# Fitting a minibinder to a folate-pathway enzyme

A proline, flanked by leucines and acidic side chains, marks a surface patch on Corynebacterium 2-amino-4-hydroxy-6-hydroxymethyldihydropteridine diphosphokinase, the target of this 74-residue minibinder. All structures and binding effects here are computed, and none has been tested experimentally.

Target: MKAVLSIGSNMDDRYALLRSAYEEFLPDLVAASSIYATPPWGVEDQDEFLNAVLIVDVDETPMELLKRGQALEQAAERKRIRRWGPRTLDVDIVCIEGVTSDDPVLTLPHPYAHERNFVLVPWLEADPDATLDGRPLSELITGTFPIVGTL

Starting binder: QSDYEEAIKVLKKLMKNKKFRKRLKIFLKILSQLMSPEQLKEFKKVKNIEELLYFFAKDPSLFKLLMRFIKRFQ

Modelled complex:
């Protein structure tokens, strides 16, 4: 089963949190993007968001894959010092080859991936031939979600 | 000891498979980006399968990742 994962973090330990996601999925990796930095929403003293895409080939169900991602997110939350703010690590399933789902727990393709440059740009790097709902990713990328650079 | 020697035998057999070699290159490339500078310096000295397994055996978490990777192809 081939799946596209989007990972992201914006907390002080964000590099270590992304590393934990890479290590979890490393045996299953077909491709991975560089780590991209995106500007913070809001002001002063906020760290950049870090985003990457992982393309994996796993021998498990979509729900089993979701649970692996949720376990990483839950582990990151247990380390959380601040009670307020966004999650410390996000692990999203963007799509699974040959699978569609309207299940609210696991909607596939991800309903908002088509408009998120922080998903589309790393994904295009990892797979230049990728499509989302039959459209090349280059057609979906816009200037509305800027990216600062790679790390 | 016998796990290490068994791992060498399995890895040498899998190296005959082109799909495995391609996936191993991706695995090692990404893993090298996660290594400390000290680990990366030692990793760059690796020239063969025996040295590769020796390098991984020094760090239980790295060895576990390699064994999970190999298991995907057995």
């Amino acid at each position: 089963m081939k799946a596209v994962l989007s990972i992201g973090s914006n907390m002080d330990d964000r590099y270590a949190l992304l590393r934990s996601a890479y290590e979890e999925f490393l045996p299953d990796l077909v491709a991975a993007s560089s780590i991209y930095a995106t500007p913070p929403w809001g002001v002063e003293d906020q760290d950049e968001f870090l985003n990457a895409v992982l393309i994996v080939d796993v021998d498990e169900t979509p729900m089993e894959l979701l649970k692996r991602g949720q376990a990483l997110e839950q582990a990151a939350e247990r380390k959380r010092i601040r009670r307020w703010g966004p999650r410390t690590l996000d692990v999203d399933i963007v799509c699974i080859e040959g699978v569609t789902s309207d299940d609210p727990v696991l909607t596939l393709p991800h309903p908002y991936a088509h408009e998120r440059n922080f998903v589309l740009v790393p994904w295009l790097e990892a797979d230049p031939d990728a499509t989302l709902d039959g459209r090349p990713l280059s057609e979906l990328i816009t200037g509305t979600f800027p990216i600062v650079g790679t790390l | 000891q016998s796990d290490y020697e068994e791992a060498i035998k399995v890895l040498k057999k899998l190296m005959k498979n082109k799909k495995f070699r391609k996936r191993l290159k991706i695995f090692l490339k990404i893993l090298s980006q996660l290594m400390s500078p000290e680990q990366l310096k030692e990793f760059k000295k690796v020239k063969n399968i025996e040295e590769l397994l020796y390098f991984f055996a020094k760090d239980p978490s790295l060895f576990k990742l390699l064994m999970r990777f190999i298991k995907r192809f057995q």

The binder's helices 2 and 5 meet around that proline, target Pro27. Each variant is built from, and compared with, the best design so far.

## F27Y+L34I+L65Y+R72L

Q: Which direction does predicted binding move with F27Y+L34I+L65Y+R72L?

A: Downward, so the starting design stays. Binder Arg72, on helix 5, forms a salt bridge with target Asp28 and a hydrogen bond to the target's Asp57 backbone. A leucine side chain can do neither, but with four mutations and no reliable model of the complex, the cause is uncertain.

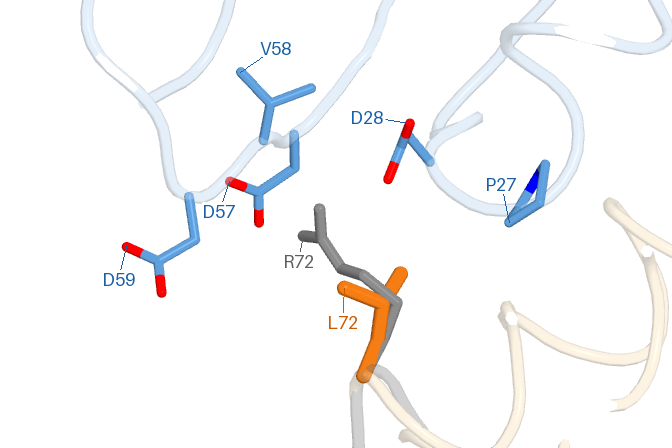
R72L is overlaid on the earlier pose near target Asp28 and Asp57, with the old side chain gray, the new one orange and target residues blue. Only one of the repeated predictions is pictured each time, with dashes for its possible hydrogen bonds; the discussion ignores those that don't recur across predictions.

## I26V+I30E

Q: How is modelled binding affected by I26V+I30E?

A: Negatively, and the pair is dropped. On binder helix 2, Ile26 touches target Val30, while Ile30 nestles among target Tyr22, Leu26, Leu29 and Ala32. Burying glutamate's charge there is plausibly costly, though the variant's placement is unclear.

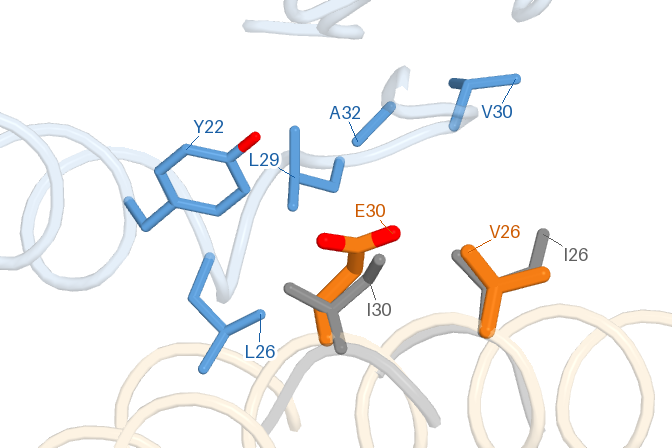
I30E and I26V are overlaid on the earlier pose by target Tyr22, Leu29 and Val30.

## I26V+I30H

Q: Should I26V+I30H be considered a predicted gain-of-binding variant?

A: No, it is expected to lose binding and is discarded. Histidine brings a polar ring to the same largely hydrophobic patch. No dependable complex emerges, and its effect cannot be separated from valine's.

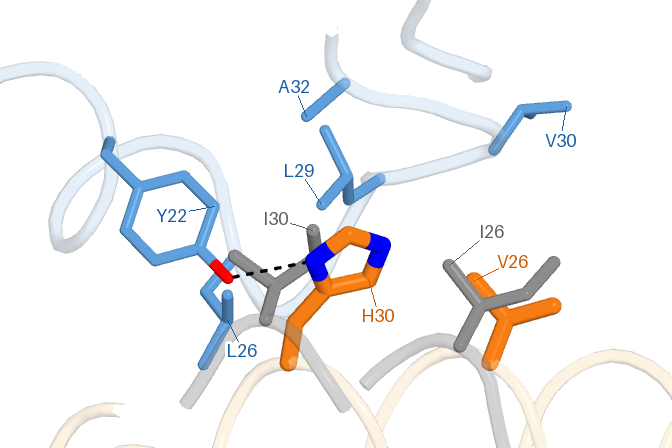
I30H and I26V appear with target Leu26, Leu29 and Val30.

## F27Y+L65I

Q: Suppose F27Y+L65I is introduced. What happens to binding?

A: Predicted binding decreases, so neither mutation is kept. Binder Phe27 and Leu65 both rest against target Pro27. Tyrosine adds a hydroxyl and isoleucine branches nearer the backbone, but their new contacts are unresolved.

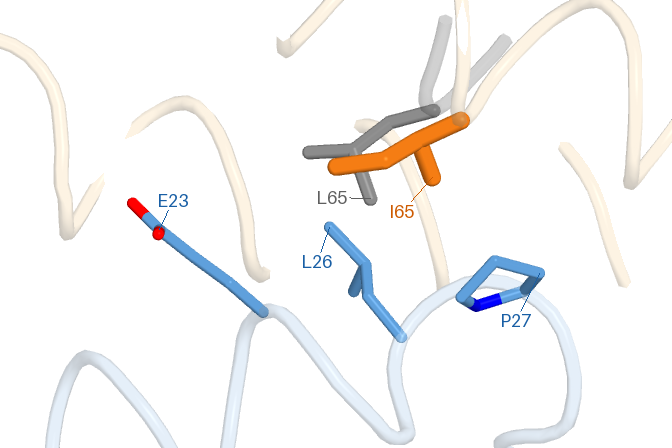
L65I is overlaid on the earlier pose beside target Glu23, Leu26 and Pro27.

## F27Y+S61K

Q: Would you expect F27Y+S61K to loosen the binder's hold?

A: Yes, the modelled hold loosens, and the starting design remains. Binder Phe27 lies against target Leu26 and Pro27, while binder Ser61, on helix 5, has no regular partner. These contacts do not explain the loss, and the variant has no clear placement.

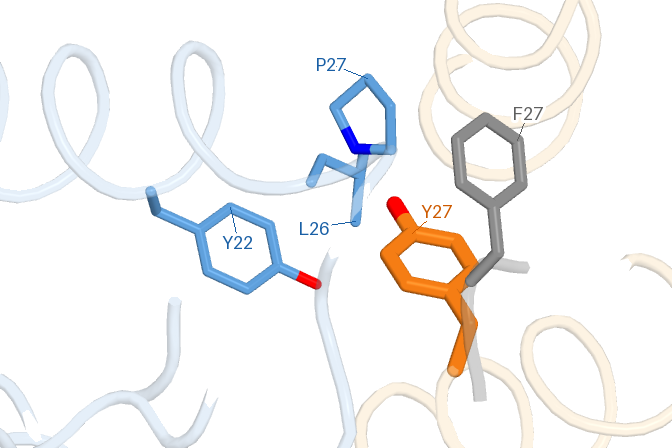
F27Y is shown with target Tyr22, Leu26 and Pro27.

## L31Q+F69Y

Q: Which way does computed binding move with L31Q+F69Y?

A: Downward, and the pair is set aside. Binder Leu31 touches target Leu26, and binder Phe69 touches target Pro27. Both mutations add polarity at nonpolar contacts, a possible cause that the uncertain model cannot confirm.

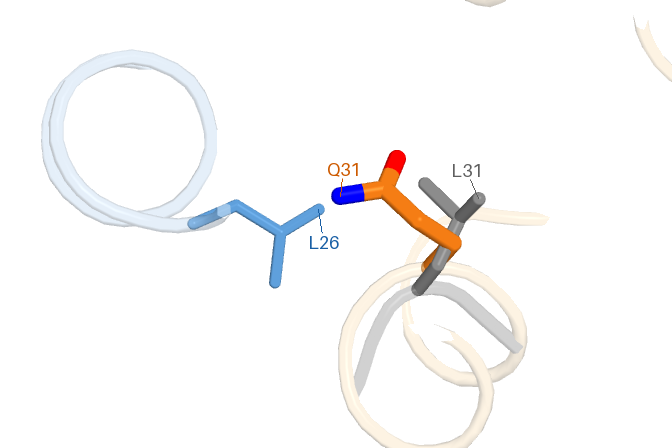
L31Q is overlaid on the earlier pose next to target Leu26.

## L31I+L65F

Q: How does L31I+L65F affect predicted binding?

A: Negatively, so nothing carries forward. Isoleucine reshapes the side chain facing target Leu26, and phenylalanine enlarges the one facing target Glu23 and Pro27. The new arrangement is unresolved, but hydrophobic character alone seems insufficient.

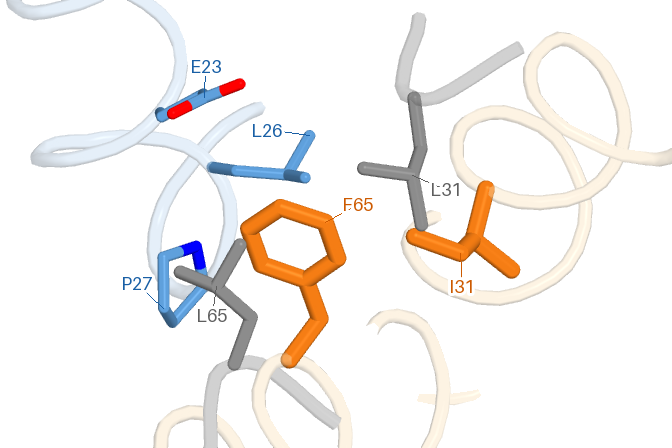
L65F and L31I appear with target Glu23, Leu26 and Pro27.

## R23Y+I26L+F27Y+L34R

Q: Does R23Y+I26L+F27Y+L34R count as a gain-of-binding variant?

A: No, it loses predicted binding and is dropped. Binder Arg23 hydrogen-bonds to the backbone of target Leu29, and binder Leu34 leans on target Arg19 and Tyr22. Tyrosine may forfeit that bond, and binder Arg34 may repel target Arg19, though no trustworthy structure shows either.

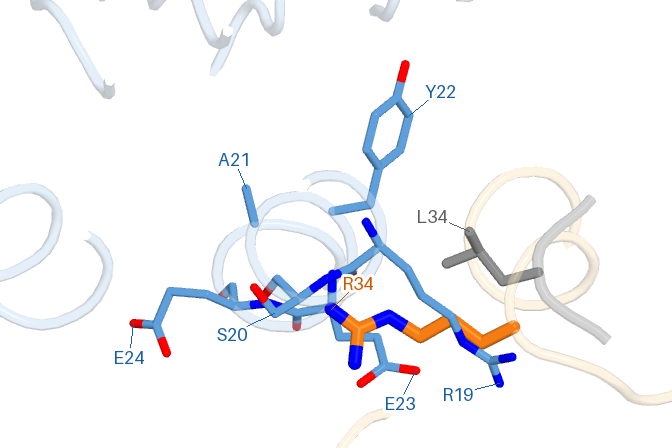
L34R is overlaid on the earlier pose near target Arg19, Tyr22 and Glu23.

## I26V+S61K

Q: If I26V+S61K goes in, what happens to binding?

A: Predicted binding increases, making this the best design so far. Binder Lys61 forms a salt bridge with target Glu23, where serine had no lasting contact. The smaller binder Val26 touches target Leu29 instead of Val30, and binder Leu34 picks up target Leu151. The charge pair is a plausible contributor, but each mutation has also appeared in a losing variant, so the combination seems to matter.

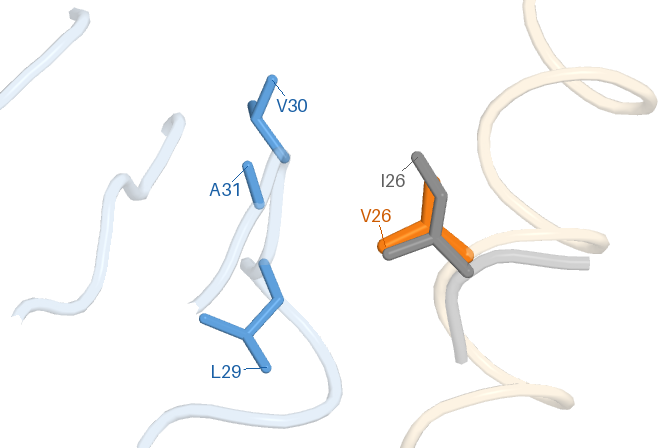
I26V is shown with target Leu29, Val30 and Ala31.

## Q33I+L65I

Q: Is Q33I+L65I expected to loosen the hold?

A: Yes, the modelled hold loosens greatly, and the pair is discarded. Binder Gln33, on helix 2, touches target Leu151, and binder Leu65 touches target Pro27. With no credible placement for the isoleucines, the size of the loss goes unexplained.

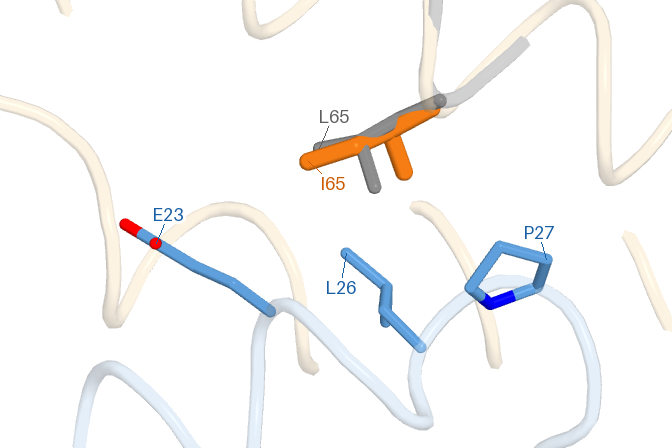
L65I appears beside target Glu23, Leu26 and Pro27.

## L66F+R72K

Q: In which direction does L66F+R72K move predicted binding?

A: Upward, and both mutations are kept. Like arginine, binder Lys72 pairs with target Asp28 and Asp59 and hydrogen-bonds to the target's Asp57 backbone. Its flexible chain now lies along target Pro27 and Asp28 rather than Val58, perhaps a better fit. Binder Phe66, like the leucine it replaces, makes no consistent target contact but could act indirectly.

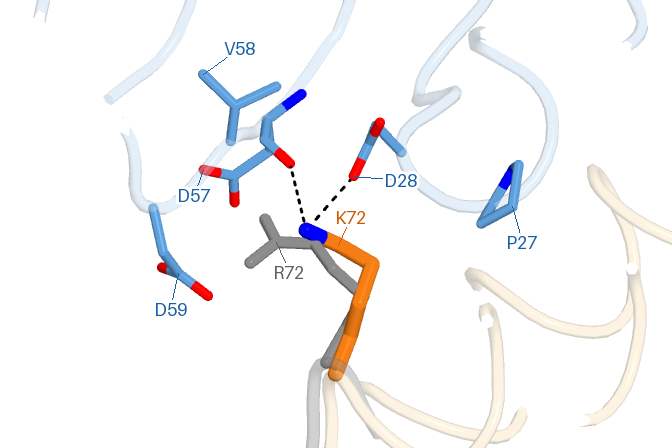
R72K is shown with target Pro27, Asp28, Asp57 and Asp59.

## F27Y+S36N

Q: How is computed binding affected by F27Y+S36N?

A: Positively, so both carry forward. Binder Tyr27 preserves the aromatic contact with target Leu26 and Pro27, while binder loop position 36 still has no regular partner. Binder Val26, Ile30 and Leu34 gain contacts with target Val30, Ala32 and Tyr22, respectively, suggesting that helix 2 settles more snugly. Given the earlier losses involving F27Y, its value probably depends on the surrounding sequence.

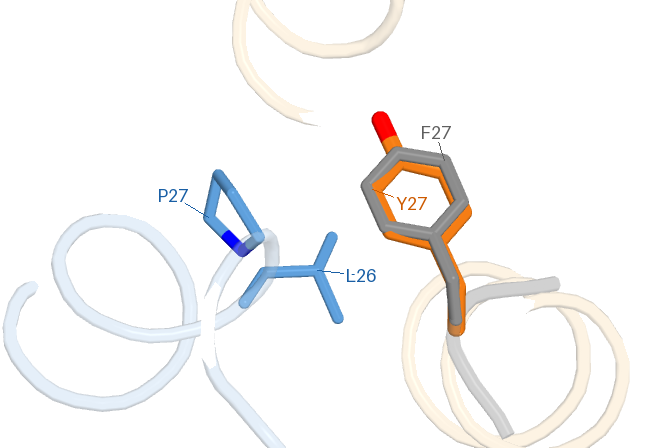
F27Y appears with target Leu26 and Pro27.

## R23A+K72V

Q: Should R23A+K72V be called a gain-of-binding variant?

A: No, predicted binding falls steeply, and it is dropped. Binder Arg23 hydrogen-bonds to the target backbone at Asp28 and Leu29, and binder Lys72 pairs with that same aspartate. Short, nonpolar side chains can supply neither interaction, a likely explanation although the complex is unresolved.

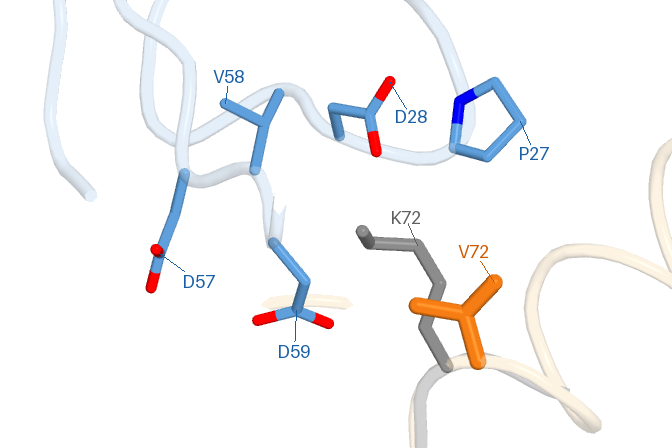
K72V is overlaid on the earlier pose near target Pro27, Asp28 and Asp59.

## Y27F+L34A+K61P+R68Q

Q: Say Y27F+L34A+K61P+R68Q is introduced. What happens to binding?

A: Modelled binding decreases sharply, and none of these is kept. Proline removes binder Lys61's charge beside target Glu23 and may distort helix 5. Alanine offers target Arg19 and Tyr22 less surface, glutamine may lose binder Arg68's bond to the target's Glu24 backbone, and phenylalanine lacks tyrosine's hydroxyl. No reliable structure emerges, and no single mutation can be blamed.

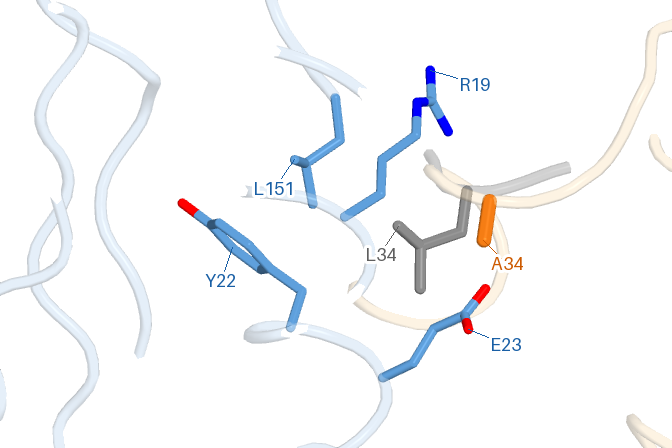
L34A is overlaid on the earlier pose by target Arg19, Tyr22 and Leu151.

## I30H+Q33I+F56L+L65I

Q: Would you expect I30H+Q33I+F56L+L65I to weaken the hold?

A: No, the predicted hold tightens, giving a new best design so far. Binder Ile33 sets a nonpolar surface against target Arg19, Tyr22 and Ile35, whereas glutamine touched target Leu151. Binder His30 keeps target Leu29 and Ala32 but gives up Tyr22 and Leu26, and binder Leu34 also leaves Tyr22.

Binder Ile65 adds target Glu23 to its contacts with Leu26 and Pro27. That glutamate also gains packing from binder Lys61 and a backbone hydrogen bond from binder Arg68. Binder position 56, on helix 4, has no lasting target contact before or after. I30H, Q33I and L65I all featured in losses, so they may work here through mutual adjustment or the altered background.

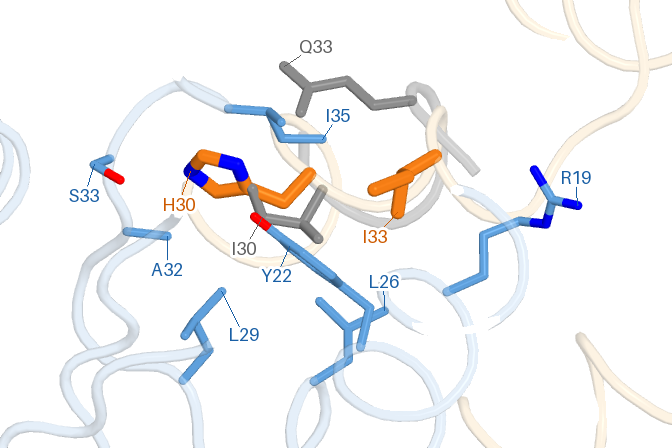
I30H and Q33I are shown with target Arg19, Tyr22, Leu29, Ala32 and Ile35.

## L34F+R68Y

Q: Which way does predicted binding go with L34F+R68Y?

A: Far downward, and the pair is discarded. Binder Leu34 sits against target Arg19 and Glu23, while binder Arg68 hydrogen-bonds to the target backbone at Glu23 and Glu24. Tyrosine removes a positive charge near the target's own Arg68, but lost bonds or crowding by the rings may outweigh that relief. The variant's placement is uncertain.

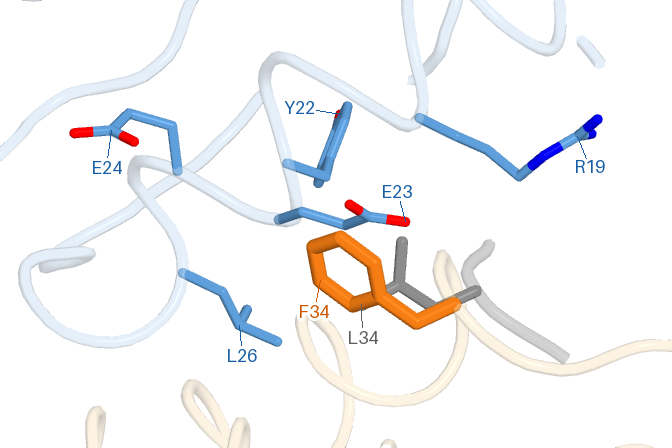
L34F is overlaid on the earlier pose near target Arg19, Tyr22 and Glu23.

## What this target wants

The overall best design carries I26V+F27Y+I30H+Q33I+S36N+F56L+S61K+L65I+L66F+R72K. It is predicted to bind far better than the start, through a confidently modelled interface.

Final binder: QSDYEEAIKVLKKLMKNKKFRKRLKVYLKHLSILMNPEQLKEFKKVKNIEELLYFLAKDPKLFKIFMRFIKKFQ

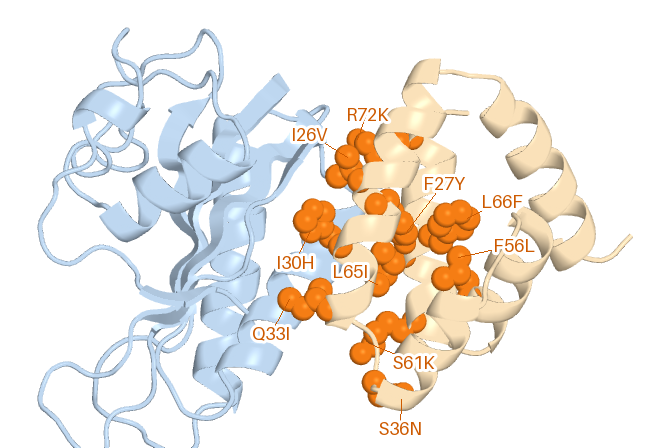
The final complex shows the target in pale blue, the binder in pale orange and the mutated side chains as orange spheres.

The predictions favor a largely nonpolar center over target Leu26 and Pro27, with aromatic rings at binder positions 27 and 69 and branched aliphatic side chains at 31 and 65. Alongside, binder Val26 and His30 cover target Leu29, while binder Ile33 and Leu34 lie against target Arg19.

At the rim, they favor long, positive side chains: binder Lys61 and Lys72 for target Glu23 and Asp28, and binder Arg23 and Arg68 for the target backbone.

They disfavor variants that strip those rim groups, put glutamate at binder position 30 or an aromatic ring at 65, or replace binder Leu31 or Leu34. Because every variant combines mutations, these preferences are inferences, and a mutation that accompanies a predicted loss in one setting can belong to a gain in another.